# Reading an antibody interface on the Mid2 PH domain

The starting design is an antibody Fv modelled against the PH domain of Mid2, a septin ring organizing protein from Schizosaccharomyces pombe.

Target: TLLCDGYLCQQGGDCPYWRRRYFQLIGSKLVAFQQFSKVRRATIDLSEATHIVDDNHYSDEEELEGYLYFESGFRIIFSNGDYIDFYAETVGEKDEWMSTLRQHLG

Starting design: VH: QVQLVQSGAEVKKPGSSVKVSCKASGGTFSYSIISWVRQAPGQGLEWMGGIYPIVGVTNYAQKFQGRVTITADESTSTAYMELSSLRSEDTAVYYCARENRRVRHTLLIWGQGTMVTVSS VL: DIQMTQSPSTLSASVGDRVTITCRASRDIYKSLAWYQQKPGKAPKLLIYLADTLQSGVPSRFSGSGSGTEFTLTISSLQPDDFATYYCQQNLSSTPGTFGGGTKVEIK

The predicted pose of the binder on its target:
């Protein structure tokens, strides 16, 4: 069942650099698709995800890394301590993603 | 202006425990991963574990699983690392370090280190 | 776990020499690698992240290269301040064994 969809930029998991992808949240899986097709590019299994946290508190960092979206970032944290970073195109989209993801964790 | 200041050197007997503190000043303590890295005399760096203070999620190196406990107190901006069942090979300098928030797992800000000596 | 193999373990060099240190990962870590410098009695200092990007304040004689499994740190003209031990660290995951064994650069 499709719970939410939209564009997110991802870093972590199979993305060593920031990459813009179209995502669908389907059951417990966050599925990335190839743009302009229905071909799956990657799947992030959220069954081990434990926390969804706000990740736009960069004002105290010593160095800016060229982030485009300081206010729309969030992080998914997994039970093994690993994490995947995202940012949405708007704060409203971030809030919708975080709300929907949090409902699915628990 | 972010600083990490660690507690002072300790001398411990085998079988005991040690708890090292790491106080952050400046910056956003709760949203930064704090890692603990140790270095035995003349040896290399060894990652022990880390904590994400806002949620309390910890991750430990398998070598230390069961002996190390990492905690954080947001109200005092202080992280703690406790190592139990100490042995002579646990003699080392213990560092806390804060991850770079923009570059995954990279350790940008380091504490000054705490020497822990385990001897009879 | 990802194993990091660093070579050489010790390197003797003179001021002005070009110094190259290598680090090999047991699997593809893309460009998720950092280099640190450590002087005796001091905490490590970040030099390079993302394999080839200099941390702010690091002299331009330091450079990094590589991707995948093979990485190098180069000091184009060694200075007296550069005699230290250098460590690589994989940053793809926070699992044990993230650091290489270190390379001590000594005065010849």
């Amino acid at each position: 069942t499709l719970l939410c969809d939209g564009y997110l930029c991802q870093q972590g998991g199979d993305c060593p650099y920031w990459r813009r992808r179209y995502f669908q949240l389907i059951g417990s899986k966050l599925v990335a698709f190839q743009q302009f097709s229905k071909v799956r590019r990657a799947t992030i299994d959220l069954s081990e995800a434990t926390h969804i946290v706000d990740d736009n508190h960069y004002s105290d960092e010593e160095e800016l890394e060229g982030y485009l979206y300081f206010e729309s970032g969030f992080r998914i944290i997994f039970s093994n301590g690993d994490y995947i970073d995202f940012y949405a195109e708007t704060v409203g989209e971030k809030d919708e993603w975080m709300s929907t993801l949090r409902q699915h964790l628990g | 202006q972010v600083q990490l200041v660690q507690s002072g050197a300790e001398v411990k007997k085998p079988g005991s425990s040690v708890k090292v503190s790491c106080k952050a000043s400046g910056g956003t303590f709760s949203y930064s991963i704090i890692s603990w890295v140790r270095q035995a005399p003349g040896q290399g760096l060894e990652w022990m574990g880390g904590i994400y203070p806002i949620v309390g999620v910890t991750n430990y190196a398998q070598k230390f699983q069961g002996r190390v406990t990492i905690t954080a107190d947001e109200s005092t901006s202080t992280a703690y690392m406790e190592l139990s069942s100490l042995r002579s090979e646990d003699t080392a300098v213990y560092y806390c370090a804060r991850e770079n928030r923009r570059v995954r797992h990279t350790l940008l800000i380091w504490g000054q280190g705490t020497m822990v000596t385990v001897s009879s | 776990d990802i194993q990091m193999t660093q070579s050489p373990s010790t390197l003797s060099a003179s001021v002005g020499d070009r110094v190259t240190i290598t680090c090999r990962a047991s699997r593809d870590i893309y460009k998720s690698l950092a280099w640190y410098q450590q002087k005796p009695g001091k905490a490590p200092k970040l030099l390079i992240y993302l394999a080839d990007t200099l941390q702010s304040g690091v002299p331009s004689r330091f450079s990094g290269s590589g991707s995948g499994t093979e990485f190098t740190l180069t000091i184009s003209s060694l200075q007296p301040d550069d005699f230290a031990t250098y460590y690589c660290q994989q940053n793809l995951s926070s699992t044990p064994g993230t650091f290489g064994g270190g390379t001590k650069v000594e005065i010849k």

Every structure and binding effect described here is a computational prediction, with nothing measured. Numbering runs sequentially along each chain. Binder residues are marked VH or VL, and all others belong to the target.

VH makes most of the starting contacts. Its CDR-H2 lies across the target's strands at H51, V53, R75 and I77, while arginines in CDR-H3 reach the acidic D55, D82 and D85. VH I33, VH E99, VH R104 and VH H105 gather around target Y83. At the edges, VL Y30 rests on target P16 and VL Y49 hydrogen-bonds to target E65.

## Trial 1: VH R101N/V103H

In CDR-H3, VH R101 forms a salt bridge with target D55, hydrogen-bonds to the H57 backbone and lies against Y58. VH V103 has no stable contact. Is predicted binding better after VH R101N/V103H, or not?

Result: It is worse, and the starting design stays. No reliable pose emerges. Asparagine is short and neutral, so losing the salt bridge is a plausible cause, though the histidine may contribute.

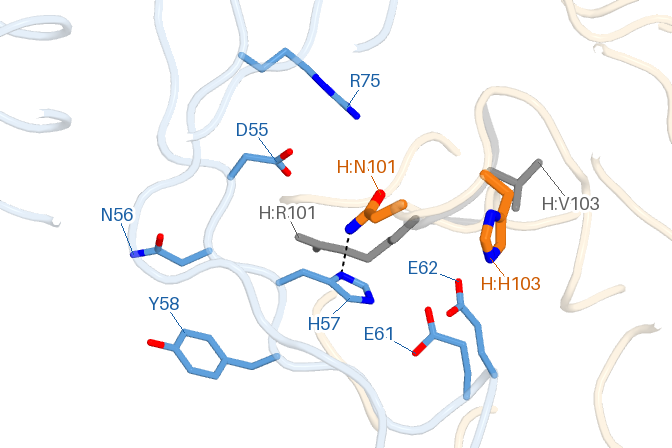
VH R101N/V103H near target D55, H57 and Y58, with old side chains in gray, new ones in orange and target residues in blue. The close-ups each come from a single predicted structure, whose polar contacts are dashed; some don't hold up in repeat predictions, and the text doesn't count them.

## Trial 2: VH T28N/R104P

VH T28 in CDR-H1 only grazes target H57. VH R104 in CDR-H3 pairs with target D82 and D85, contacts Q11, G12 and Y83, and hydrogen-bonds to the Y83 backbone. Does VH T28N/R104P reduce predicted binding?

Result: Yes, it does, and the variant cannot be placed with confidence. Proline removes the charge and constrains the loop, which may undo this well-connected position.

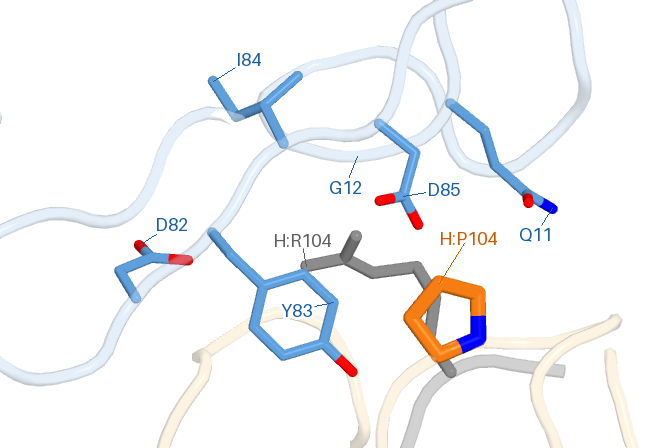
VH R104P near target Q11, D82, Y83 and D85.

## Trial 3: VH V55L/N59K

In CDR-H2, VH V55 rests on target H51, while VH N59 hydrogen-bonds to the N80 backbone and contacts G81. Would VH V55L/N59K be expected to bind better or worse than the running best?

Result: Worse, with no dependable pose. Both replacements are longer and may fit poorly this close to the target, but their effects cannot be separated.

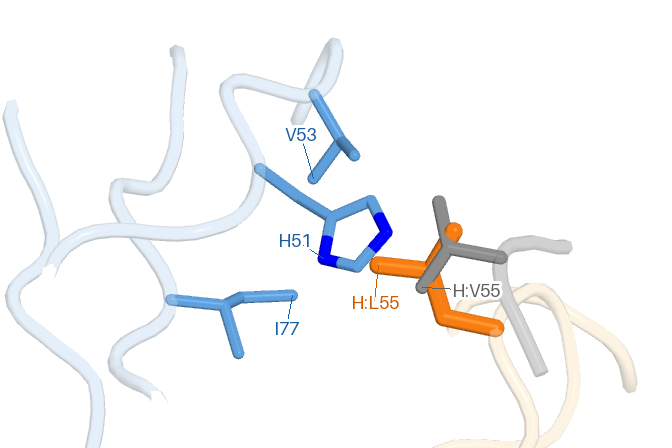
VH V55L near target H51, V53 and I77.

## Trial 4: VH T28N/S32M

In CDR-H1, VH T28 brushes target H57 and VH S32 has no lasting contact. Is the VH T28N/S32M version a better predicted binder than the running best?

Result: Yes, and it becomes the running best. VH N28 still brushes H57, and VH M32 just reaches Y58. The pose shifts, bringing VH Y31 onto target V53, VH Y52 onto Y83 and VH I54 onto H51, while VL Y49 loses its bond to E65. The gain may come from this reseating against the strands. VH T28N also appears in trial 2, which points to the proline as the likelier problem there.

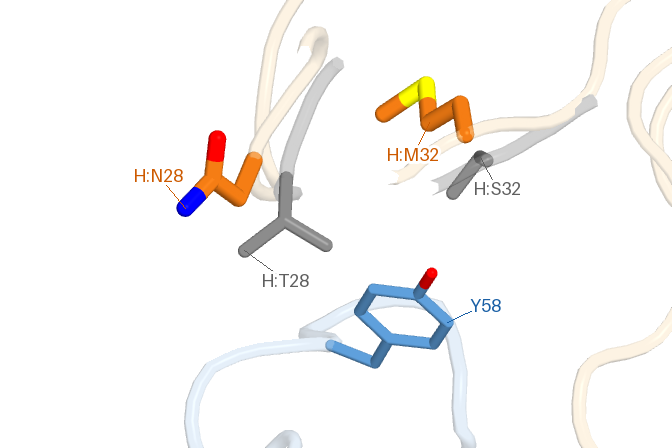
VH T28N/S32M near target Y58, with the old binder laid onto the new pose.

## Trial 5: VH Y52I

VH Y52 in CDR-H2 now hydrogen-bonds to target R75 and packs against I77 and Y83. Does predicted binding improve with VH Y52I?

Result: No, it worsens. Isoleucine keeps only the I77 contact, and the pose moves, pulling VH Y31 off target V53 and VH I54 off H51. Hydrophobicity alone seems insufficient here: tyrosine also offers a broad ring and a hydrogen-bonding hydroxyl.

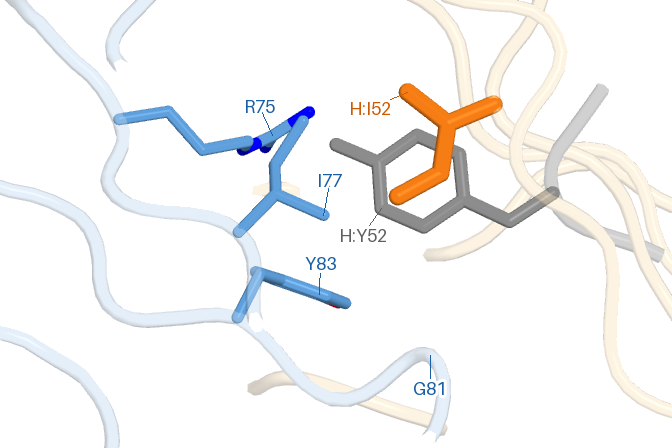
VH Y52I near target R75, I77 and Y83.

## Trial 6: VH Y31I/I54Q

VH Y31 contacts target V53 and Y58, with a backbone hydrogen bond to the latter. VH I54 in CDR-H2 sits against H51. Does VH Y31I/I54Q weaken modelled binding?

Result: Yes, greatly, and no trustworthy pose remains. One substitution removes an aromatic ring and the other makes a nonpolar contact polar. Either could loosen the hold on the strands.

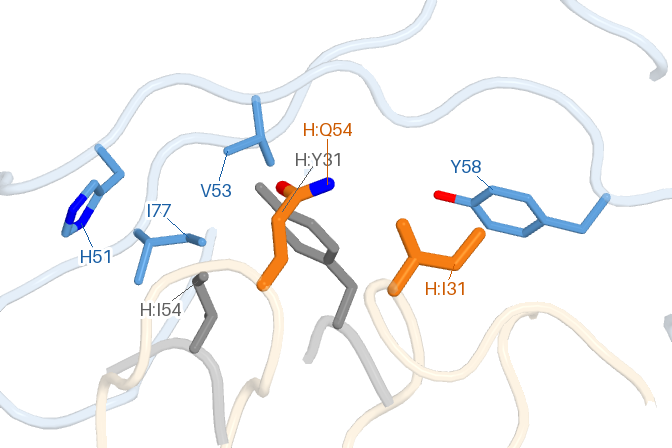
VH Y31I/I54Q near target H51, V53 and Y58.

## Trial 7: VH Y52D/I109K

VH Y52 engages target R75, I77 and Y83, while VH I109 in CDR-H3 has only a glancing contact with D60. Is VH Y52D/I109K predicted to bind better or worse than the running best?

Result: Far worse, and its placement is uncertain. Each new charge could in principle meet an opposite one, but aspartate cannot replace the ring's packing. That reading agrees with trial 5, although the lysine may add to the loss.

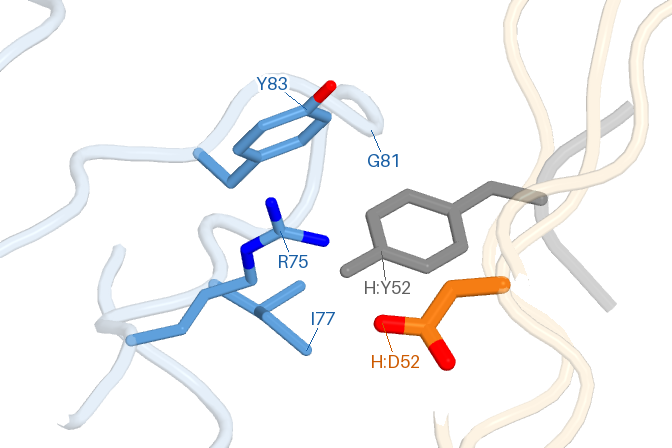
VH Y52D near target R75, I77 and Y83.

## Trial 8: VH N100A/V103L

In CDR-H3, VH N100 skims target E63 and VH V103 makes no regular contact. Does VH N100A/V103L make a better predicted binder?

Result: Yes, and both substitutions are carried forward. Neither new side chain holds a steady contact. VH R101 gains packing against target D55, and VH R102 trades Y67 for G73, while VH R104 loses its salt bridge to D85. The benefit may be indirect, through how the loop presents its arginines.

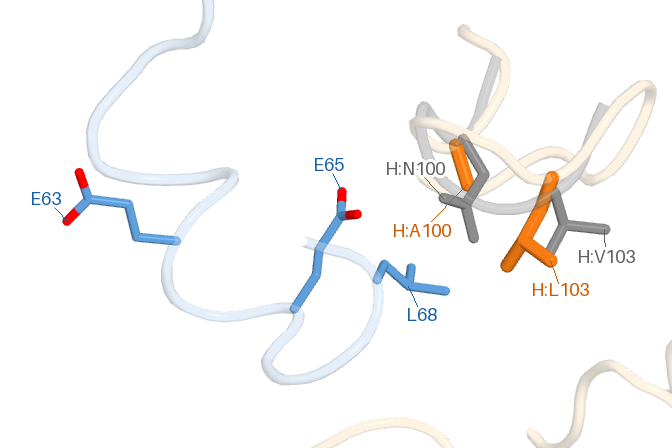
VH N100A/V103L near target E63, E65 and L68.

## Trial 9: VH I54A/A100E

VH I54 lies against target H51, and VH A100 has no steady partner. Is predicted binding better after VH I54A/A100E, or not?

Result: It is much worse. VH A54 loses H51, and VH E100 only grazes target E61 and L64. The pose shifts, and VH Y52 lets go of R75 and Y83. Alanine is probably too small to stand in for isoleucine, and glutamate may be repelled by the acidic loop.

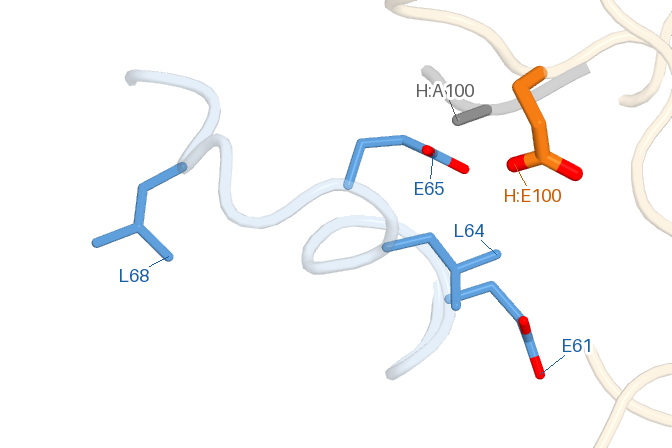
VH A100E near target E61, L64 and E65.

## Trial 10: VH Y31Q

VH Y31 in CDR-H1 rests on target V53. Does VH Y31Q reduce predicted binding?

Result: No, binding holds at about the same level, and the running best keeps its tyrosine. Glutamine contacts both V53 and Y58, while VL S93 loses its contacts with target Q11 and P16. A ring appears dispensable here, which makes VH I54Q more suspect in trial 6, though VH Y31I is never tested alone.

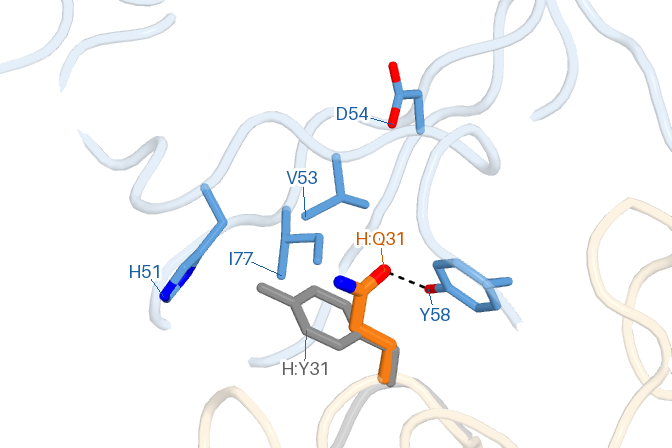
VH Y31Q near target V53 and Y58.

## Trial 11: VH R104I/VL Y30L

VH R104 packs against target Y83 and hydrogen-bonds to the backbones of Q11 and Y83. VL Y30 in CDR-L1 touches Y17. Would VH R104I/VL Y30L be expected to bind better or worse than the running best?

Result: Worse. In a shifted pose, VH I104 contacts target G12, VL L30 contacts P16, and VH R102 leaves G73 and F74. Isoleucine lacks arginine's reach and polar tip, a possible cause, though the VL substitution may share responsibility.

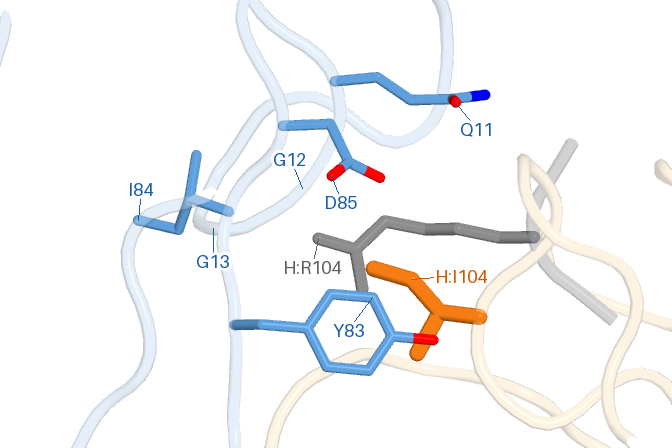
VH R104I near target Q11, G12 and Y83.

## Trial 12: VH I54P

VH I54 supplies a CDR-H2 contact with target H51. Is the VH I54P version a better predicted binder than the running best?

Result: No, it is a far poorer one, with no credible pose. This substitution isolates the position, and proline may both remove packing and distort the loop. With the glutamine and alanine variants, it suggests a need for a sizeable nonpolar side chain.

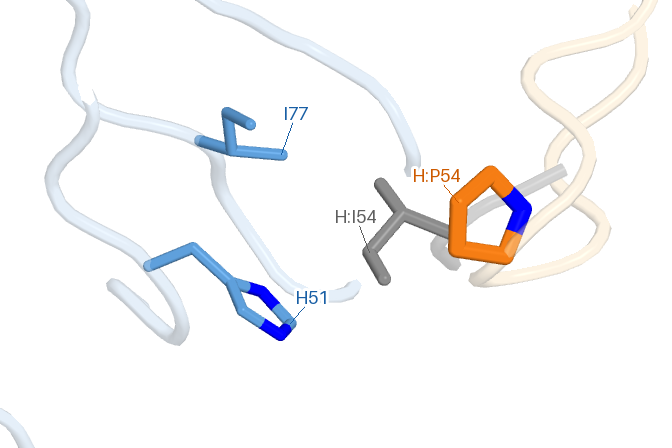
VH I54P near target H51 and I77, with the variant laid onto the earlier design's pose.

## Trial 13: VL L92P

VL L92 in CDR-L3 leans on target P16. Does predicted binding improve after VL L92P?

Result: Yes, and this is the new running best. The proline only brushes target D14, but the pose shifts. VH V55 gains I77, VH R98 bonds to the E62 backbone, and VH R101 makes a backbone hydrogen bond with E63. VH Y52 and VH E99 lose their contacts with Y83. Proline may reshape CDR-L3 in a way that lets VH engage the acidic loop.

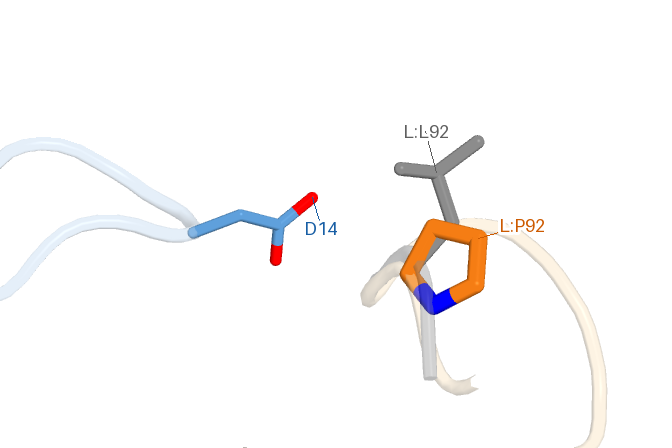
VL L92P near target D14, with the old binder laid onto the new pose.

## Trial 14: VH P53V/VL T53N

Neither VH P53 in CDR-H2 nor VL T53 in CDR-L2 touches the target consistently. Does VH P53V/VL T53N reduce modelled binding?

Result: No, it increases it, and both substitutions are kept. The new residues make no steady contact either, and VH R102 loses a backbone hydrogen bond with target Q11. The contacts do not explain this gain.

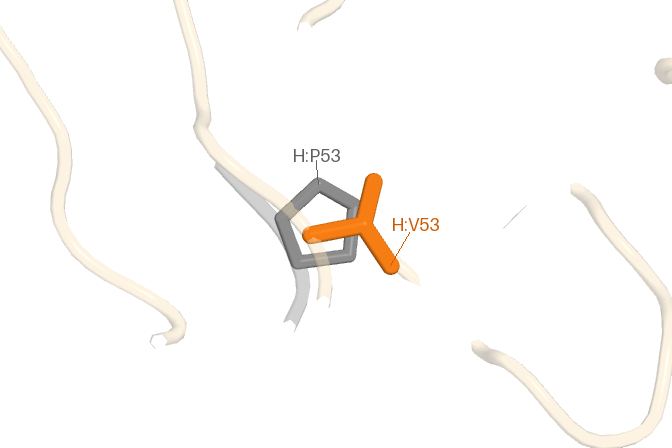
VH P53V, with no target residue close enough to be drawn.

## Trial 15: VH V57I/R98N

VH V57 in CDR-H2 contacts target N80. VH R98, at the base of CDR-H3, forms salt bridges with E61 and E63 and bonds to the E62 backbone. Is VH V57I/R98N predicted to bind better or worse than the running best?

Result: Far worse. VH I57 meets target S79 and G81, while VH N98 holds no stable contact. Losing the positive charge beside the glutamates is the likelier cause, although neither substitution is tested alone.

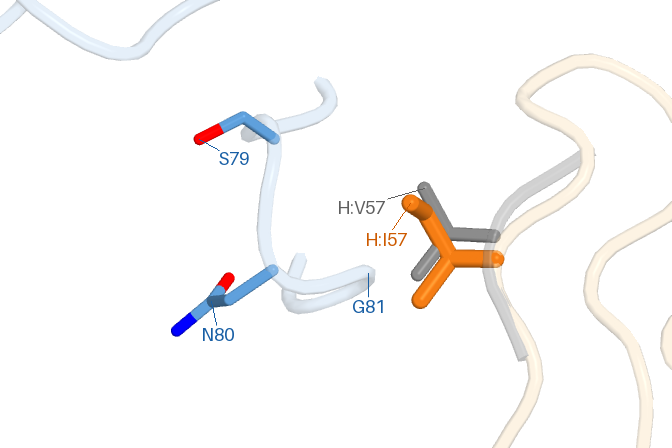
VH V57I near target S79, N80 and G81.

## Trial 16: VH G26H/R104Y

VH G26 in CDR-H1 has no steady contact, and VH R104 lies against target Y83. Is the VH G26H/R104Y version a better predicted binder?

Result: No, it is much poorer. VH H26 finds no lasting partner, and VH Y104 contacts target P16. As the pose shifts, VH R98 loses its bond to E62 and VH A100 leaves L64. A rigid ring may fit less well than flexible arginine, or replacing glycine may strain CDR-H1.

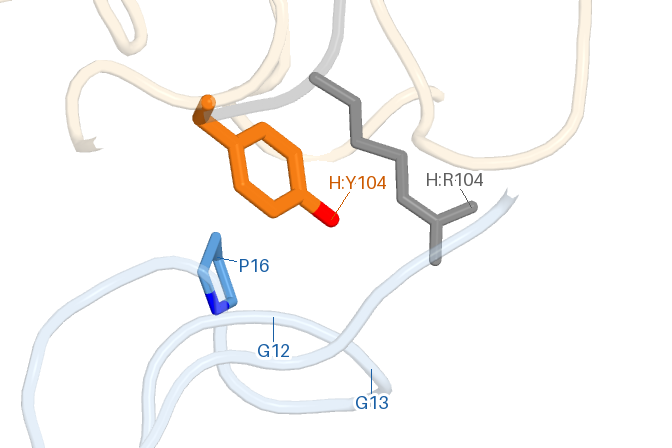
VH R104Y near target G12, G13 and P16, with the old binder laid onto the new pose.

## What the target wants from a binder

The overall best is the design from trial 14, carrying VH T28N/S32M/P53V/N100A/V103L and VL T53N/L92P. It is predicted to bind far better than the start, with moderate confidence in its modelled interface.

Final design: VH: QVQLVQSGAEVKKPGSSVKVSCKASGGNFSYMIISWVRQAPGQGLEWMGGIYVIVGVTNYAQKFQGRVTITADESTSTAYMELSSLRSEDTAVYYCAREARRLRHTLLIWGQGTMVTVSS VL: DIQMTQSPSTLSASVGDRVTITCRASRDIYKSLAWYQQKPGKAPKLLIYLADNLQSGVPSRFSGSGSGTEFTLTISSLQPDDFATYYCQQNPSSTPGTFGGGTKVEIK

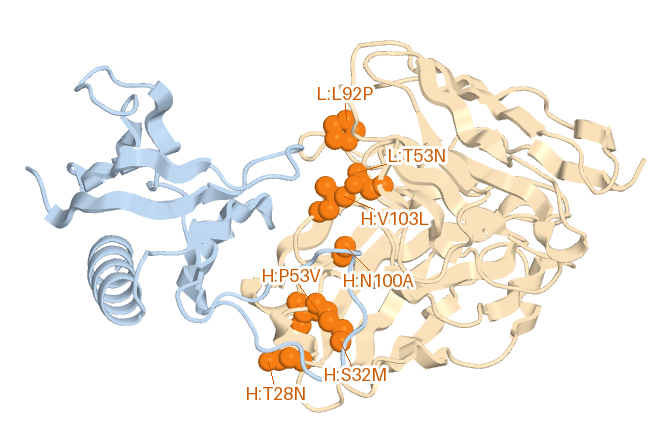
The whole final complex, with the target in pale blue, the binder in pale orange and side chains that differ from the start as orange spheres.

On the target's strands, the predictions favor tyrosine at VH 52, bonding to R75 and covering I77, G81 and Y83. They also favor a bulky nonpolar residue at VH 54 against H51, with VH V55 beside it on I77. VH 31, facing target V53, accepts tyrosine or glutamine.

For the acidic surface, they favor long, positive side chains. VH R98 pairs with target E61 and E63, VH R101 with D55, and VH R102 with D55 and D85, although the latter two also sit near the like-charged R75. VH R104 rests on Y83. Every variant replacing an arginine fares worse, but each carries a second substitution.

Target L64 offers a nonpolar foothold within the acidic loop, met by VH A100, VH L103 and VL Y49. VL Q55 adds hydrogen bonds to that loop's backbone, and VL S93 bonds to target D14.

The predictions argue against losing the ring at VH 52, putting a small, polar or proline residue at VH 54, and, less certainly, removing CDR-H3 arginines or adding negative charge beside the acidic loop. The gains come from peripheral positions, such as VL 92, which suggests keeping the main contacts and adjusting the residues around them.